A tryptophan sits beside the first of two closely spaced cysteines on the surface of this target, and it gives a binder a broad aromatic face to cover. The target is thioredoxin from Bacteria, a small protein that uses that cysteine pair to reduce disulfide bonds in other proteins. The structures described here were computed, not measured, and every statement about binding likewise goes back to a predicted interface score.

Target, thioredoxin: MAEPIVVTDDTFETEVVKSPIPVLVDFWATWCMPCRMVAPILKEIAAEYDGQLKVAKLDVDQNPRTATRFGIMSIPTLMLFKNGKLVERLVGAMPKQRLMEKIKPHLD

Starting binder, a 91-residue minibinder: DIYALEAEMHELRLERLQALAEGDMRSFNEITELQKPMKALFQEMYDSMQAAARGRRNPRLRRRLNRQARRLIRQARRLRRRVRRRRRARQ

Predicted complex (target, then binder):
């Protein structure tokens, strides 16, 4: 069963930018209480859309270079990449249904 | 409390990222070292909060953790001010 994968400053290019399918990236930190609320939603999405969407997570404390590159000013921030390009930026925790309304149009 | 610690960690993270963007590795490293005890304390406070929600309250532990949080928050605020002074001196 697919689960969110851990990505880092070193693996971001390969796992996200060069991915053949869209990638939803969760920018989070261990001390962020709303980030802890989003995590189980992302596990559900990863399992449900296996093969259509890759779900990744990036710890902004451990990976400051990527966080700086994308200007991550608040967490959680979710970014959807398609063909290596950012196509959605979603700031803050939100219910699964609202999140999927933003993501699904890009999965075809 | 845990929310005050979280708020300060948000501010500290932003200062750390700014230091990195400017190549201020002294400030970046100082912030990184302060983050370590703050993250550890956050986890202890989170665990204490979860235990209390399940009926396992420990008021002495909570008071100790709150004192530690206040000390680290003060340290973080002093560090952020010091980092900002360094930035101004360079401009």

The tryptophan is W31 of the target, and its neighbors C32, M33, P34 and R36 form one side of the site. Around them lie the loop residues V60 and D61, the helical stretch from P64 to T68, and the loop from I72 to I75. In the starting model, the binder met this surface with its first two helices. From helix 1, M9, H10 and R13 lay against W31, L14 touched M73, and L17 and L20 covered P64, while E6 hydrogen-bonded to the backbone of M33. From helix 2, F42 covered W31 and M33, Y46 reached M33 and R36, and K39 paired its positive charge with the negative charge of D61. Each round below compared a changed binder with the best design so far.

The first round tested L14F. In the starting design, the binder's L14, on helix 1, made a nonpolar contact with the target's M73. The phenylalanine version was predicted to bind far more weakly, so the starting design stayed in place. F14 actually touched more of the loop, reaching I72 and S74 as well as M73, while the binder's M49 lost its contact with M33. The listed contacts do not account for so large a drop; the extra bulk of the ring may have fitted poorly.

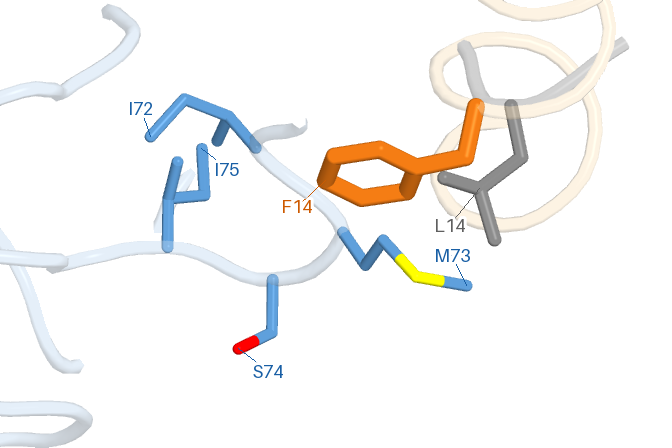
Close-up of L14F, with the old side chain in gray, the new one in orange and the target's I72, M73, S74 and I75 in blue. In every panel, a dashed line is a polar contact in that particular model; the text counts only contacts that most of the models share.

The second round moved to helix 2 with F42W. The binder's F42 lay against the target's W31 and M33, at the center of the site. Predicted binding was essentially unchanged, and the substitution was not carried forward. W42 kept both contacts, added C32 and R36, and formed a hydrogen bond to the backbone of W31. Small shifts elsewhere included the loss of Y46's contact with R36. One large aromatic ring had replaced another, which probably explains why so little changed overall.

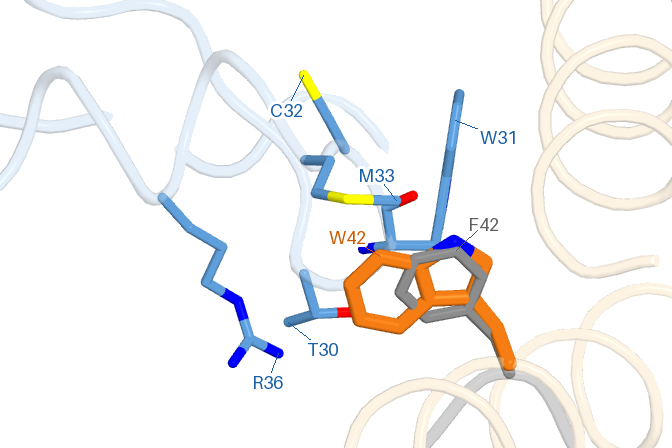
Close-up of F42W, with the target's T30, W31, C32, M33 and R36.

The third round returned to position 14 with L14K, exchanging the leucine that touched M73 for a long, positively charged side chain. This version ranked higher and became the best design so far. K14 still lay against M73. Nearby, R13 gained a contact with I75, L17 shifted from P64 to T68, and M49 again lost M33. Because that last loss also accompanied the poor result with F14, it is unlikely to be decisive in either case. A plausible reading is that lysine's flexible chain could hold on to M73 while its charged end remained in water.

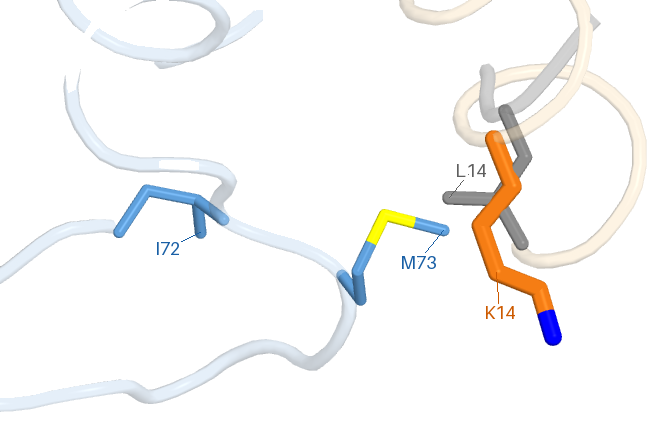
Close-up of L14K, with the target's I72 and M73.

The fourth round tried M9L, on helix 1, where the binder's M9 packed against W31. The leucine version was inferior by the score, and the design with K14 was retained. L9 still touched W31, and L17 moved its contact from T68 back to P64. Leucine is shorter than methionine and may have covered the tryptophan less fully, although the contact list alone does not show this.

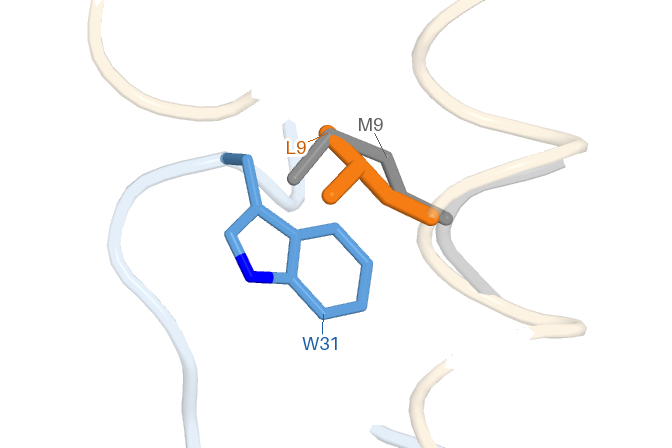
Close-up of M9L, with the target's W31.

The fifth round cut a side chain back with R13A. The binder's R13 touched W31, V60 and I75 and hydrogen-bonded to the backbone of I72 and M73, so it looked like one of the busiest residues in the interface. Even so, predicted binding stayed about the same, and the substitution was not kept. A13 touched only W31, while L17 again contacted P64 instead of T68. The arginine's many contacts apparently contributed little on balance, perhaps because burying part of a charged group has a cost.

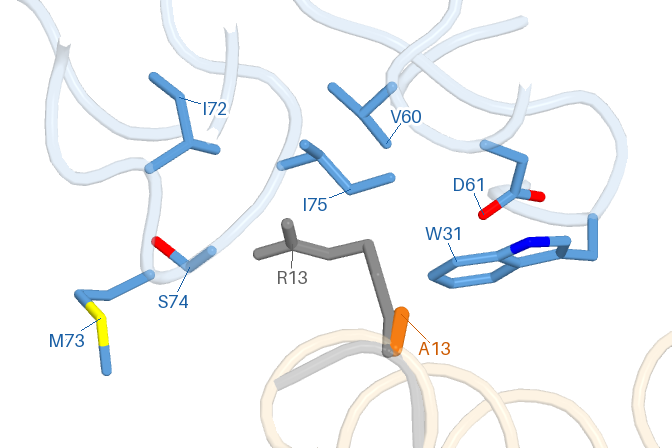
Close-up of R13A, with the target's W31, V60, D61, I72, M73, S74 and I75.

The sixth round substituted E6W. The binder's E6, near the start of helix 1, packed against C32 and M33 and hydrogen-bonded to the backbone of M33. The tryptophan version ranked far lower, and the best design so far was unchanged. The model did not place this variant reliably against the target, so its contacts cannot be read. Tryptophan is much bulkier than glutamate and lacks its charge, and either difference could have disturbed the fit.

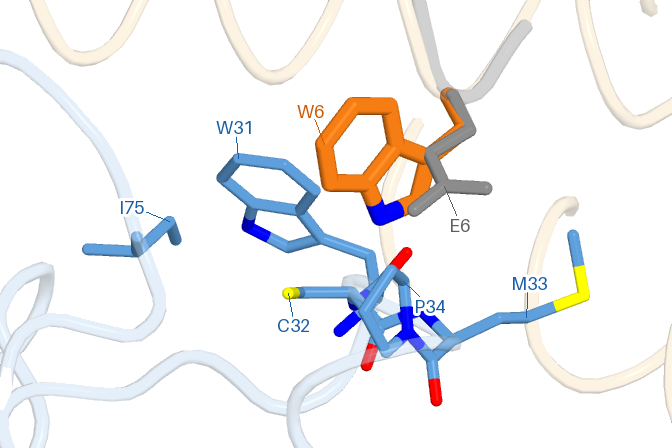
E6W laid onto the pose of the earlier design, with the target's W31, C32, M33, P34 and I75.

The seventh round came back to position 13 with R13N, replacing the same well-connected arginine with a short polar residue. Predicted binding was again about level, and the arginine stayed. N13 kept only W31. H10 picked up a contact with C32, L17 returned to P64, and Q35 lost its hydrogen bond to D61. As with alanine, giving up most of the arginine's contacts was predicted to cost little.

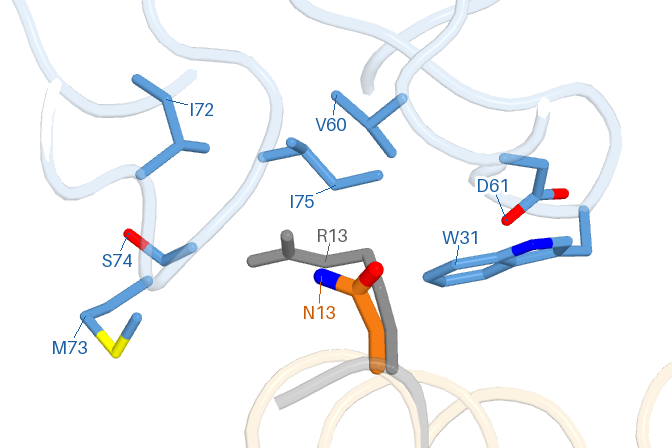
Close-up of R13N, with the target's W31, V60, D61, I72, M73, S74 and I75.

The eighth round tested R13M, putting a long, uncharged side chain where the arginine had been. It was predicted to bind more tightly and became the new best design so far. M13 kept W31, V60 and I75 and added S74, giving up the arginine's hydrogen bonds to the loop backbone. The neighboring H10 now touched S74 and hydrogen-bonded to the backbone of I75, and L17 contacted P64. Set beside the alanine and asparagine results, this suggests that the gain came from filling the space with nonpolar bulk, not simply from removing the charge.

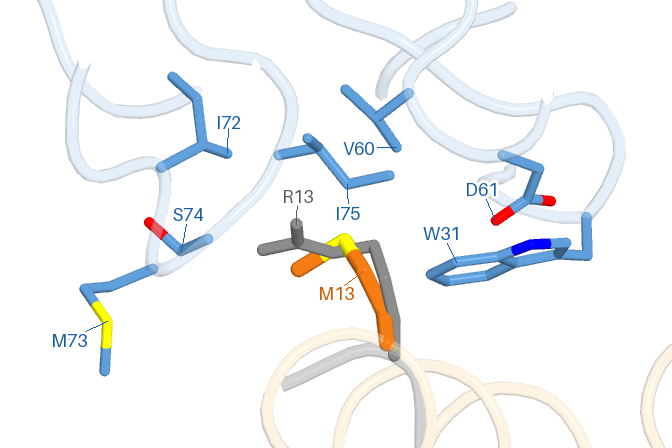
Close-up of R13M, with the target's W31, V60, D61, I72, M73, S74 and I75.

The ninth round, built on M13 and K14, tried Y46Q on helix 2. The binder's Y46 touched M33 and R36 at the edge of the site. The score hardly moved, and the tyrosine was kept. Q46 hydrogen-bonded to R36 but no longer covered M33. A polar contact seems to have made up for the lost aromatic one.

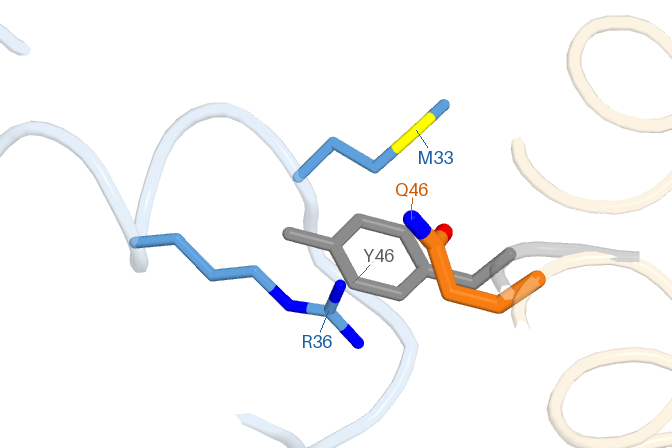
Close-up of Y46Q, with the target's M33 and R36.

The tenth round shortened a side chain by one carbon with Q35N. The binder's Q35, also on helix 2, hydrogen-bonded to D61. The variant was neither clearly superior nor inferior, so the glutamine remained. N35 made only a marginal contact with D61, probably because it was too short, and that single hydrogen bond appears to carry little weight in the prediction.

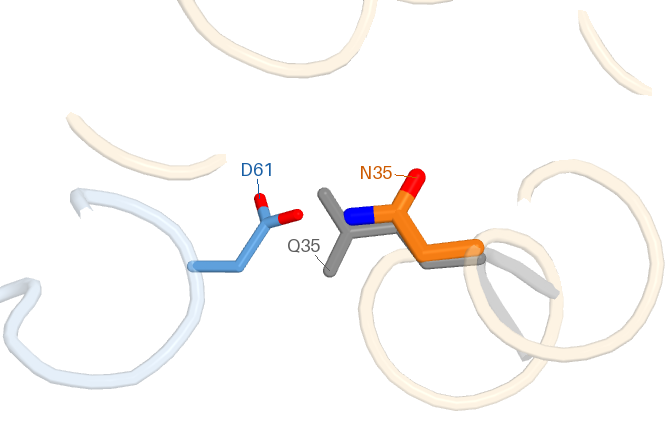
Close-up of Q35N, with the target's D61.

The eleventh round repeated F42W, now in the design carrying K14 and M13. F42 still covered W31 and M33. As before, predicted binding was about unchanged, and phenylalanine was retained. W42 hydrogen-bonded to the backbone of W31 and added a contact with R36; M49 gained M33, and Y46 lost R36. The same answer in two backgrounds suggests that either large aromatic ring suits this position.

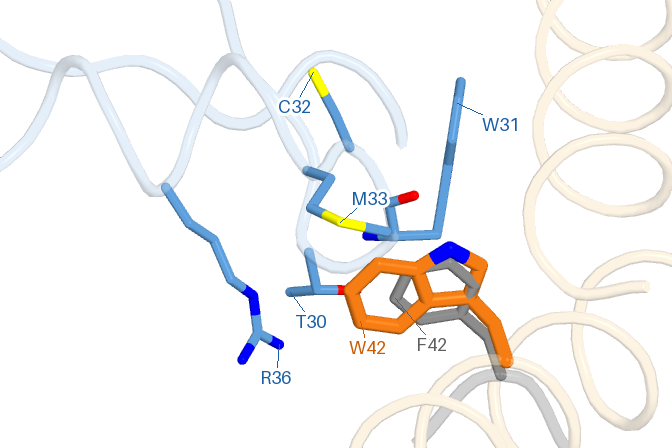
Close-up of F42W in the later design, with the target's T30, W31, C32, M33 and R36.

The twelfth round tested M13L, comparing two nonpolar residues at the spot where M13 touched W31, V60, S74 and I75. The two came out about even, and methionine stayed. L13 kept every contact except S74, while H10 regained I75 and L17 reached I72. Similar size and similar nonpolar character probably explain the match.

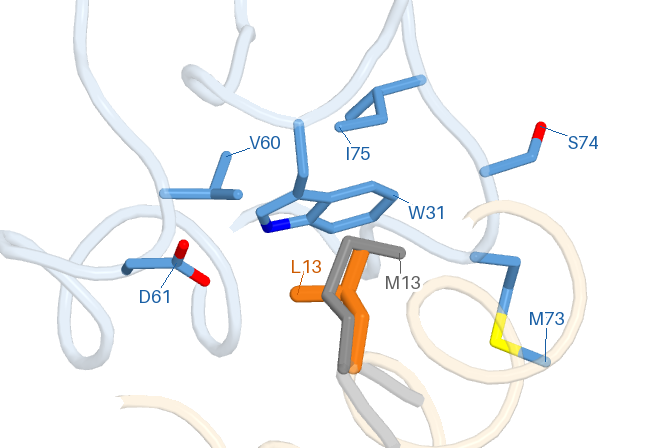
Close-up of M13L, with the target's W31, V60, D61, M73, S74 and I75.

The thirteenth round tried M9L again, this time beside M13 instead of R13. M9 packed against W31 as before. Here predicted binding was about the same, and methionine was kept. L9 also lay against W31. The earlier penalty had faded, so the cost of leucine seems to depend on its surroundings, though the contacts do not show how.

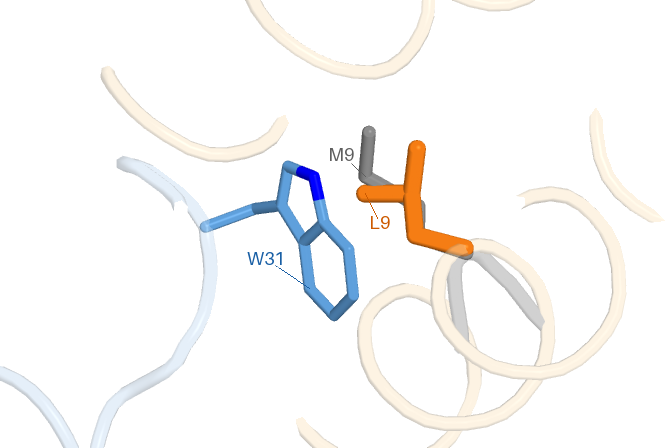
Close-up of M9L in the later design, with the target's W31.

The fourteenth round made a gentler change at position 6 with E6Q. E6 touched C32 and M33 and hydrogen-bonded to the backbone of M33. The variant ranked about level, and glutamate remained. Q6 kept the hydrogen bond and the contact with M33 but lost C32. Glutamine is close to glutamate in size and still polar, so the negative charge itself seems dispensable here.

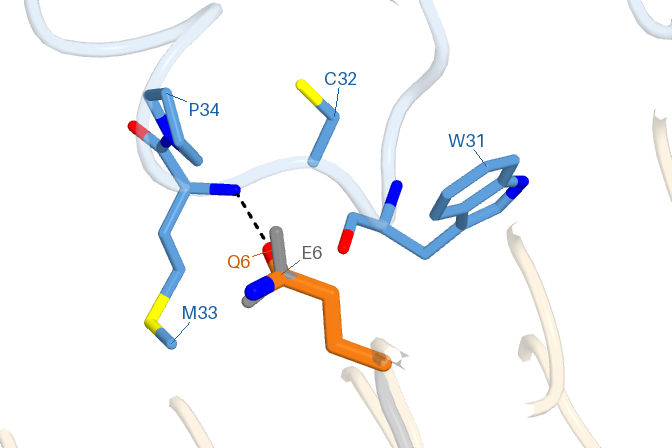
Close-up of E6Q, with the target's W31, C32, M33 and P34.

The fifteenth round swapped polarity for a nonpolar chain with Q35M, at the residue that hydrogen-bonded to D61. Predicted binding did not shift noticeably, and glutamine stayed. M35 turned to W31 instead, so a nonpolar contact may have offset the lost polar one.

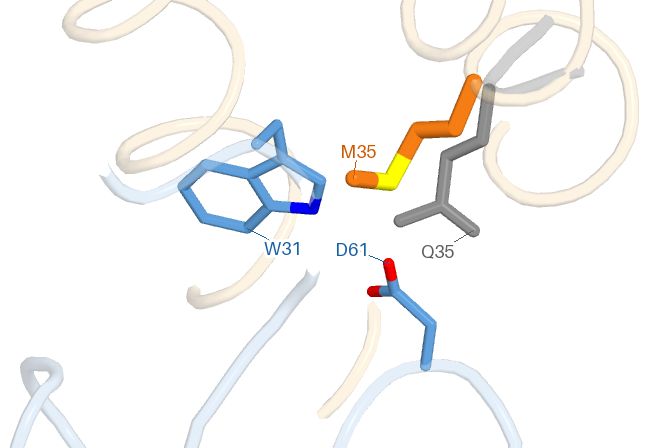
Close-up of Q35M, with the target's W31 and D61.

The sixteenth round removed a charge with K39V. The binder's K39 packed against W31 and formed a salt bridge with D61. The result was about the same, and lysine was kept. V39 made only slight contact with T30, W31 and D61. Salt bridges near water often contribute modestly, which may be why this loss was tolerated.

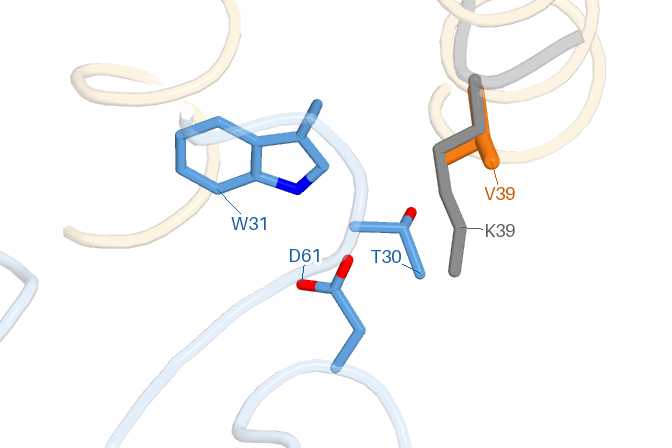
Close-up of K39V, with the target's T30, W31 and D61.

The seventeenth round substituted L17Y. The binder's L17, on helix 1, packed against P64 and A67 on the target's helix. The tyrosine version was predicted to bind far more weakly and was set aside. Y17 kept both contacts and added I72, but M13 lost V60 and Q35 lost its hydrogen bond to D61. The second loss had been tolerated in other variants, so it is a poor explanation by itself; the larger, more polar side chain may have been hard to fit among its neighbors.

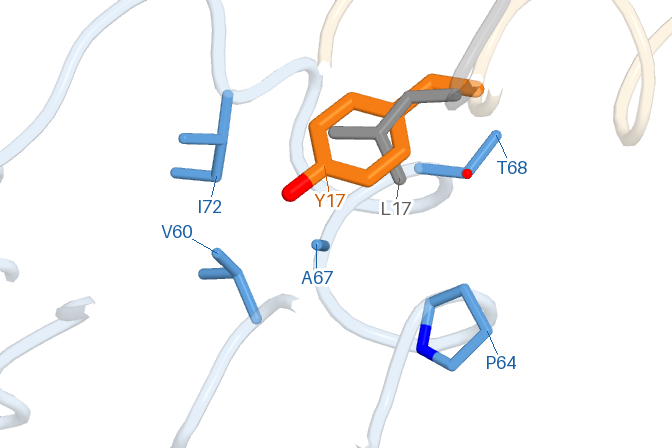
Close-up of L17Y, with the target's V60, P64, A67, T68 and I72.

The overall best was therefore the design from the eighth round, which differs from the start by L14K and R13M and is predicted to bind far more tightly than the starting design.

Best design: DIYALEAEMHELMKERLQALAEGDMRSFNEITELQKPMKALFQEMYDSMQAAARGRRNPRLRRRLNRQARRLIRQARRLRRRVRRRRRARQ

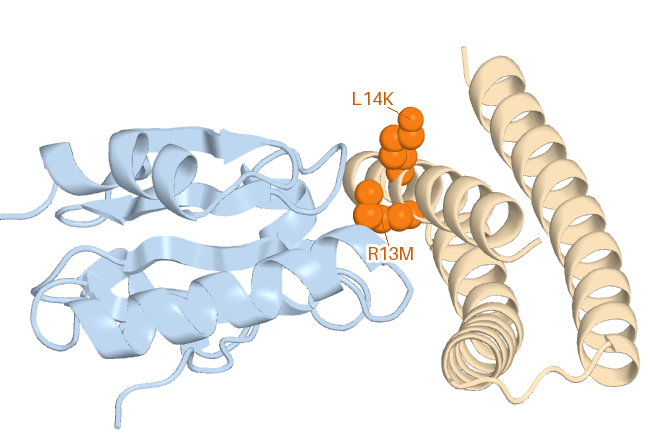
The whole final complex, with the target in pale blue, the binder in pale orange and the side chains that differ from the start as orange spheres.

Taken together, the predictions favor a binder that covers W31 and M33 with nonpolar and aromatic side chains. Position 42 wants a large aromatic ring, and phenylalanine and tryptophan served equally well. Position 13, facing W31, V60 and I75, favors a medium-sized nonpolar residue such as methionine or leucine; arginine, alanine and asparagine all ranked lower. Position 9 suits methionine, with leucine acceptable in one setting but not in the other. Position 14, against M73, favors lysine over leucine, and phenylalanine should be avoided. Position 17, against P64 and A67, favors leucine over tyrosine. Position 6 does well with a polar side chain that can hydrogen-bond to the backbone of M33, and tryptophan should be avoided there. Positions 35, 39 and 46 tolerated the changes tried, so their polar links to D61 and their contacts with R36 look helpful at most. The broader caution is that extra contacts did not guarantee a better prediction: added aromatic bulk was neutral at position 42 but costly at positions 14 and 17.